Sequential edits to a nanobody against a bacterial anhydro-N-acetylmuramic acid kinase

A leucine exposed on a helix is the most distinctive feature of the site studied here, a greasy point in otherwise largely polar surroundings. It belongs to a bacterial protein annotated as anhydro-N-acetylmuramic acid kinase, and the binder was a nanobody. Residues were numbered sequentially along each chain as shown.

Target sequence: MSGHGPLGERALPSMQLPLRLHELLPLRTPRLRLVELDLSHLSPLAAMLADPVVMRYFPRVMTKAESEQWLRRTIDRYRRHGTGLLAVLQDRDGTTAFLGDCGLQVRTFAGRAHLELGYHFTRAAWGRGYATEAAQACVTLALRHLAVSEVIALIRPENVPSIGVARRIGMSRAGCVLHSGLVHDVWRLTREACEALALQ

Starting nanobody: QVQLVESGGGLVQAGGSLRLSCAASGSIPSDNLMGWYRQAPGKQRELVAAISTSGLTLYADSVKGRFTISRDNAKNTVYLQMNSLKPGDTAVYYCNLINYRGTLSKHYWGQGTQVTVSS

The leucine is target Leu39. In the starting model, binder Leu33, Leu56 and Leu58 all packed against it. Nearby, binder Tyr100 lay over target Ser40, Ser43 and Pro44 and its side chain hydrogen-bonded to the backbone of Ser40, while binder Asp31 hydrogen-bonded to target Ser43. Binder Thr103 and Ser105 paired backbone to backbone with target Phe98 and Thr96, on a strand. Binder Asp61 formed a salt bridge with target Arg79, although binder Lys64 placed a like charge close to that arginine. All structures and outcomes below were computed by a structure prediction model, whose interface score ranked the designs; no experiment has confirmed any of them.

The first round combined Leu56Ile + Leu104Tyr, in the second and third binding loops. The pair came out ahead in the prediction and became the best design so far. Ile56 kept the contacts of the old leucine with target Leu39 and Glu68, and Tyr104 still covered target Ala97. Since the contacts were unchanged, they did not explain the gain, nor could it be assigned to either edit.

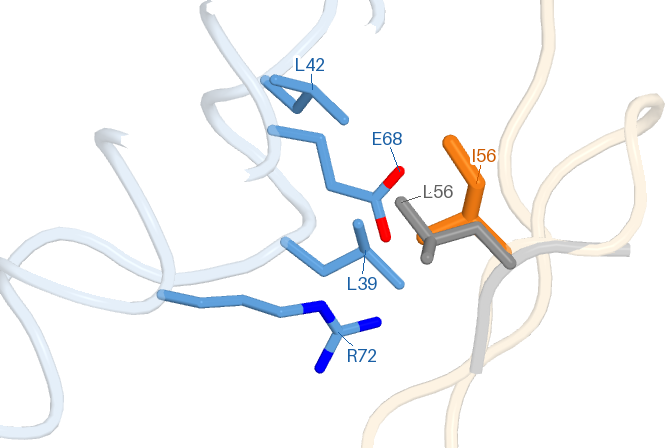
Close-up of Leu56Ile with target Leu39, Leu42, Glu68 and Arg72; the old side chain is gray, the new one orange and the target's residues blue. Dashes in these pictures mark polar contacts in a single prediction; a bond that most other predictions lack is treated as absent in the text.

The second round tested Leu33Ile, in the first binding loop. It was computed to be highly unfavorable, and the best design so far was kept. Leu33 had packed on target Leu39 and Ser40; with isoleucine, the model no longer placed the binder with confidence. Both side chains are greasy and equal in size, so the difference probably lay in the branching, though the contacts alone did not account for so large a loss.

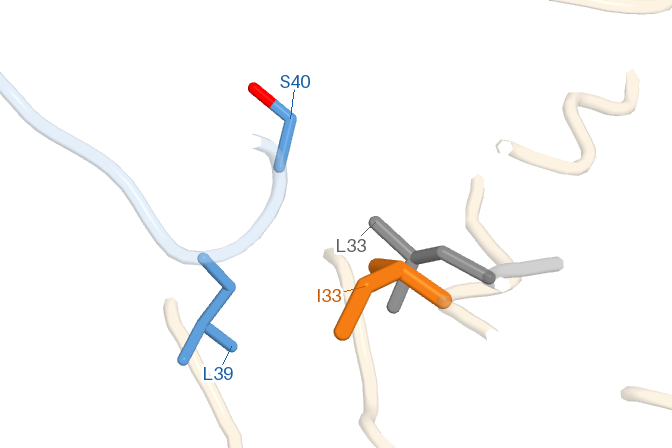
Close-up of Leu33Ile with target Leu39 and Ser40.

The next round paired Leu33Ile + Lys106Arg. The modelled interface deteriorated sharply, and the pair was dropped. Lys106 had rested against target Thr95, but no reliable placement remained in which to judge its replacement. Arginine keeps the positive charge, and Leu33Ile alone had already been just as damaging, so the round said little about position 106.

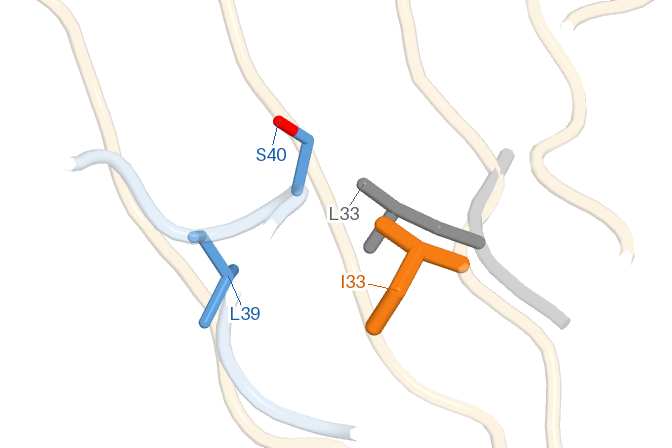
Close-up of Leu33Ile with target Leu39 and Ser40.

Asp31Ile + Ile56Leu followed, one edit in each of the first two loops. Together they were predicted to weaken binding greatly, and neither was carried forward. Asp31 had hydrogen-bonded to target Ser43, a bond that isoleucine's side chain cannot make, while position 56 returned to its original leucine. The binding pose became uncertain, and the round did not separate the two effects.

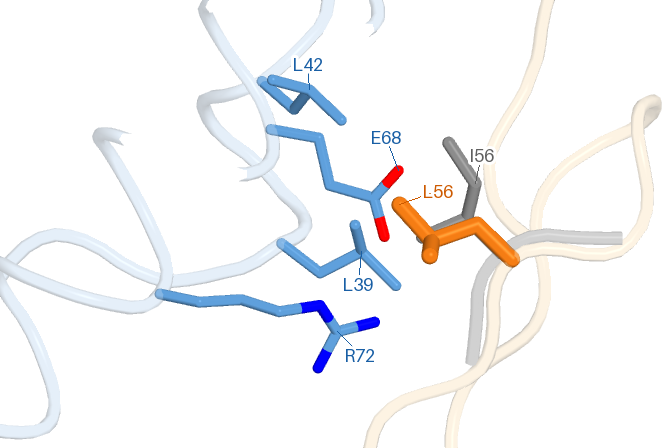
Close-up of Ile56Leu, laid onto the earlier design's pose, with target Leu39, Leu42, Glu68 and Arg72.

Leu33Ile + Tyr100Trp was the next combination. It came out far behind in the prediction, leaving the best design so far in place. Tyr100 had supplied both packing on target Ser40, Ser43 and Pro44 and a side-chain hydrogen bond to the Ser40 backbone. Tryptophan is aromatic but larger, and may not have fitted the same space; however, Leu33Ile was enough by itself to produce a loss of this order.

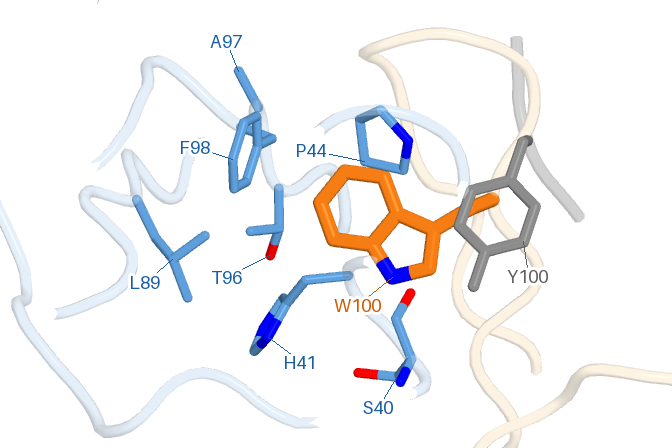
Close-up of Tyr100Trp with target Ser40, His41, Pro44, Leu89, Thr96, Ala97 and Phe98.

Asp31Gln was then tried alone. The model computed it to be neither favorable nor unfavorable, and the best design so far stood. Asp31's hydrogen bond to target Ser43 disappeared, and Gln31 made no steady contact in its place. That bond therefore seemed to contribute little, at least when the replacement was also polar.

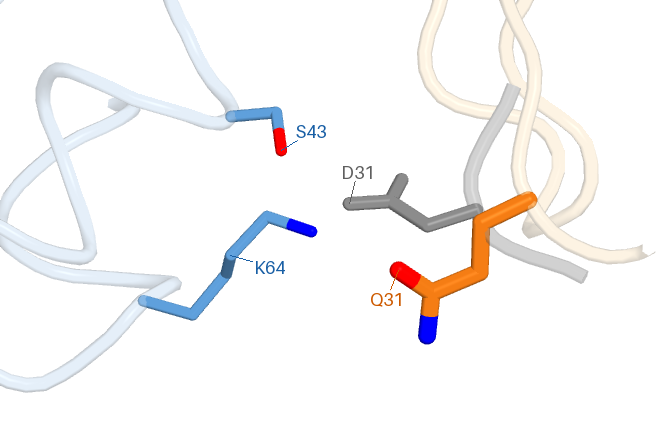
Close-up of Asp31Gln with target Ser43 and Lys64.

Ile56Leu, seen earlier only in company, was next tested singly. The modelled interface deteriorated, plainly but not drastically, and isoleucine was retained. Leu56 touched the same target residues, Leu39 and Glu68, so the listed contacts did not show why it was worse. A subtle difference in side-chain shape was the likeliest reason.

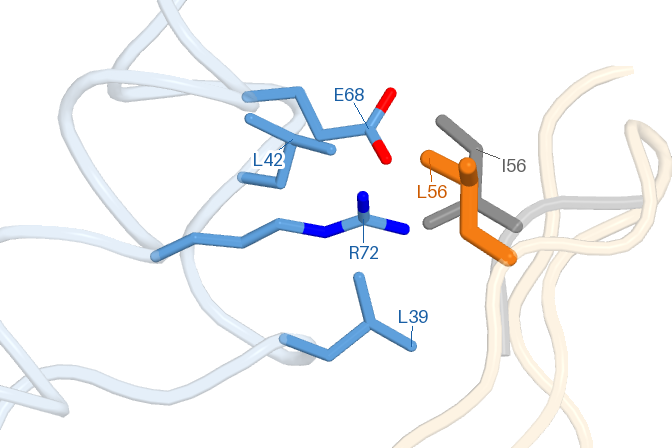
Close-up of Ile56Leu with target Leu39, Leu42, Glu68 and Arg72.

The following round joined Asp31Glu + Tyr100His. The pair was predicted to weaken binding severely and was not kept. Before the change, Asp31 had bonded to target Ser43, and Tyr100 had packed on Ser40, Ser43 and Pro44 while bonding to the Ser40 backbone; afterwards the model was unsure of the whole arrangement. Histidine is smaller than tyrosine and may have filled the site less well, but the share of each edit remained unknown.

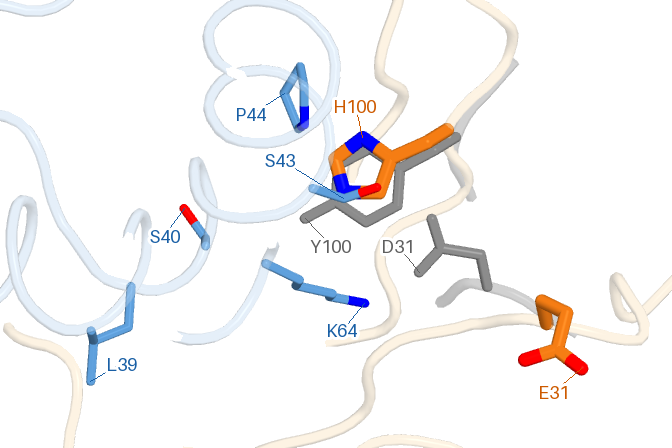
Close-up of Tyr100His and Asp31Glu with target Leu39, Ser40, Ser43, Pro44 and Lys64.

Position 31 was examined again with Asp31Leu alone. This was computed to be strongly unfavorable, and aspartate stayed. The bond to target Ser43 was lost here as it had been with glutamine, yet this time confidence in the pose went too. The missing bond was thus unlikely to be the main cause; a greasy side chain in a polar setting was the more plausible one.

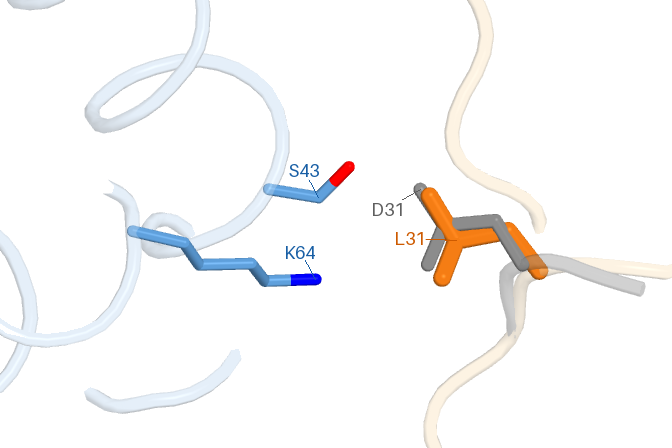
Close-up of Asp31Leu, laid onto the earlier design's pose, with target Ser43 and Lys64.

Gly102Met altered the third loop at a residue that had only grazed target Pro44. The edit came out far behind in the prediction, and glycine was kept. The binder could no longer be placed dependably. Glycine has no side chain, so methionine probably brought bulk, or cost the loop flexibility, where neither could be absorbed.

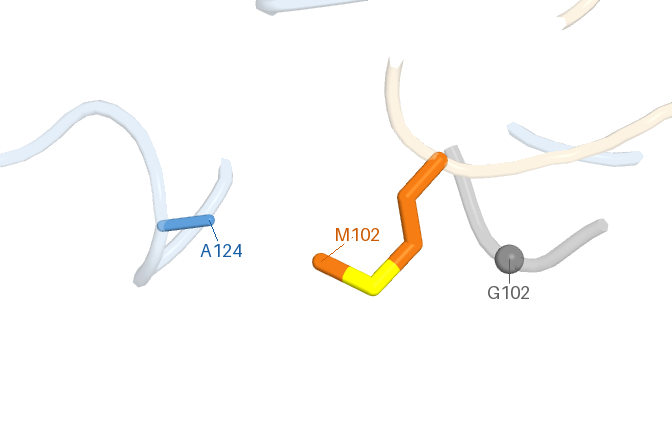
Close-up of Gly102Met, laid onto the earlier design's pose, with target Ala124.

Leu58Gln changed the second loop. It was predicted to strengthen binding, and the resulting design became the best so far. Leu58 had packed on target Asp38, Leu39 and Ile75. Gln58 gave up the contact with Ile75 but kept the other two, and its side chain gained a hydrogen bond to the backbone of Leu39. That polar bond probably outweighed the lost greasy contact.

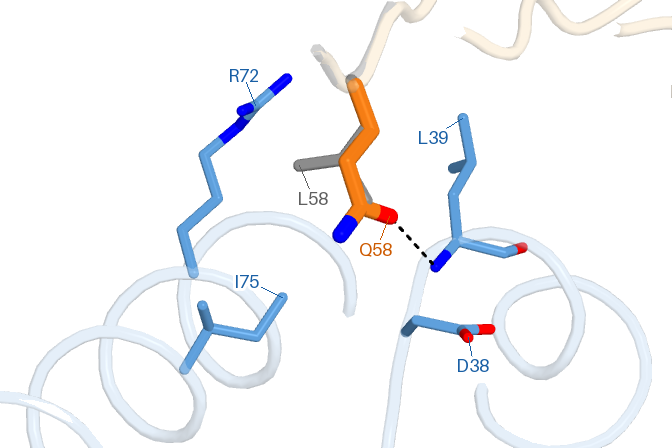
Close-up of Leu58Gln with target Asp38, Leu39, Arg72 and Ile75.

Leu33Trp + Tyr100Ser came next, on the new background. The modelled interface collapsed in confidence and ranked far lower, so both original residues remained. Leu33 had packed on target Leu39 and Ser40, and Tyr100 on Ser40, Ser43 and Pro44. Serine is too small to replace the tyrosine's broad contact, and tryptophan may have been too large for position 33, but the two were not tested apart.

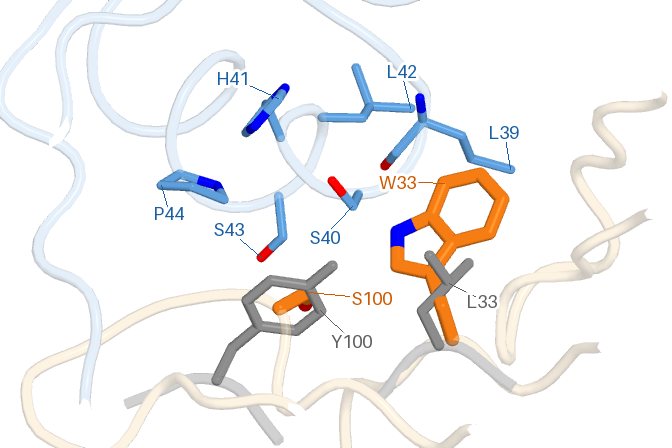
Close-up of Tyr100Ser and Leu33Trp, laid onto the earlier design's pose, with target Leu39, Ser40, His41, Leu42, Ser43 and Pro44.

Ile56Tyr + Tyr104Phe was the subsequent pair. It finished level with the best design so far in the prediction and was not adopted. Tyr56 exchanged the contact with target Leu39 for contacts with Leu42 and Lys64, keeping Glu68, while Phe104 still packed on Ala97. The new contacts perhaps offset the lost one.

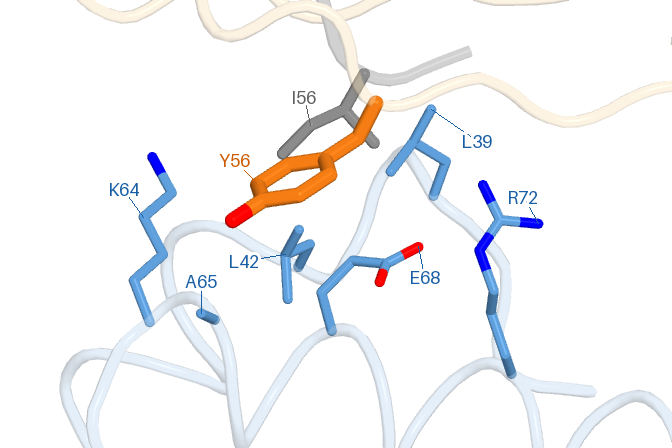
Close-up of Ile56Tyr with target Leu39, Leu42, Lys64, Ala65, Glu68 and Arg72.

Ser54Asp + Tyr104Leu then changed the second and third loops together. The combination was computed to be favorable and became the best design so far. Ser54 had made no steady contact, whereas Asp54 formed a salt bridge with target Lys64. Leu104, the original residue restored, still packed on Ala97, and the unchanged Ile56 now also touched Leu42. The new pairing of opposite charges was the likeliest source of the gain, though the edits were not separated.

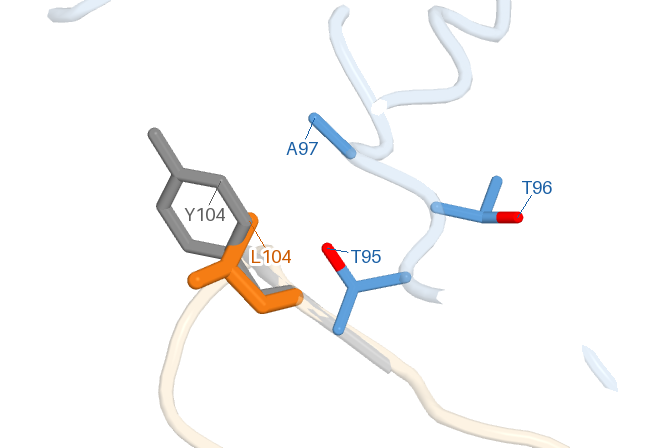
Close-up of Tyr104Leu with target Thr95, Thr96 and Ala97.

Leu33Lys returned to the first loop. It was predicted to weaken binding by a wide margin, and leucine was kept. The contacts with target Leu39 and Ser40 gave way to an unreliable pose. A charged side chain was probably poorly suited to a place beside the exposed leucine.

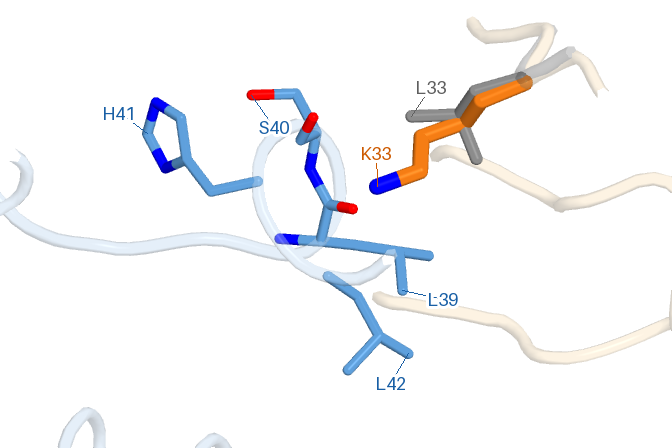
Close-up of Leu33Lys, laid onto the earlier design's pose, with target Leu39, Ser40, His41 and Leu42.

Ile56Tyr was finally tested alone. In the model it neither strengthened nor weakened binding appreciably, and isoleucine stayed. Tyr56 kept the contacts with target Leu42 and Glu68 but lost Leu39. Its larger aromatic surface may have compensated for that loss.

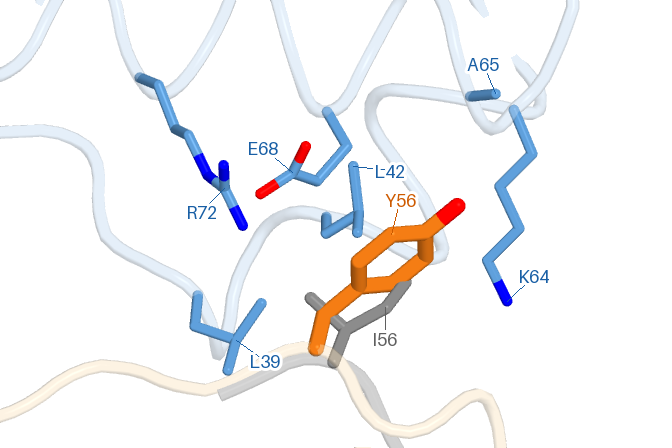
Close-up of Ile56Tyr with target Leu39, Leu42, Lys64, Ala65, Glu68 and Arg72.

The overall best was therefore the design from the Ser54Asp + Tyr104Leu round. It differed from the start by Ser54Asp, Leu56Ile and Leu58Gln, and was predicted to bind far better.

Final nanobody: QVQLVESGGGLVQAGGSLRLSCAASGSIPSDNLMGWYRQAPGKQRELVAAISTDGITQYADSVKGRFTISRDNAKNTVYLQMNSLKPGDTAVYYCNLINYRGTLSKHYWGQGTQVTVSS

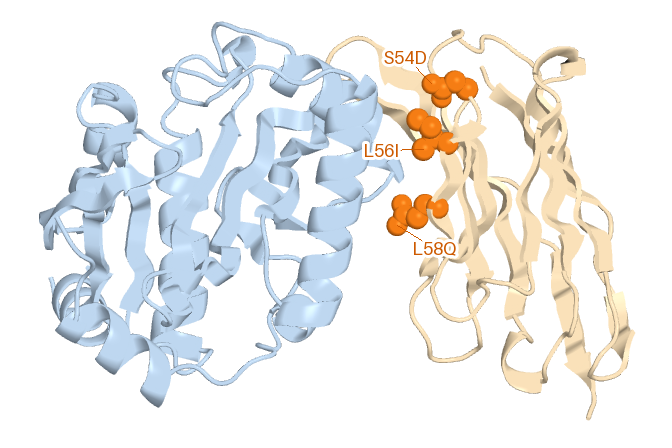
The whole final complex, with the target pale blue, the binder pale orange and the side chains that differ from the start as orange spheres.

Taken together, the predictions favored a binder that surrounds target Leu39 with closely fitted side chains. Position 33 called for leucine: isoleucine and lysine each failed alone, and tryptophan failed in company. Position 56 accepted isoleucine or tyrosine, with leucine somewhat worse. At position 58, glutamine was preferred to leucine, pairing packing with a hydrogen bond to the Leu39 backbone. An acidic residue at position 54 appeared useful opposite target Lys64, though it was tested only alongside another edit. Position 31 tolerated aspartate or glutamine but not leucine, so greasy residues are best avoided there. Tyrosine at position 100 is the prudent choice, since every replacement failed, but always beside a second edit. Position 102 favored glycine over bulky methionine. Position 104 needed a greasy or aromatic side chain against Ala97, with no clear ranking among leucine, tyrosine and phenylalanine. The backbone pairing of Thr103 and Ser105 with the target strand, and the salt bridge from Asp61 to Arg79, persisted in the final model; they were never edited, and are sensibly preserved.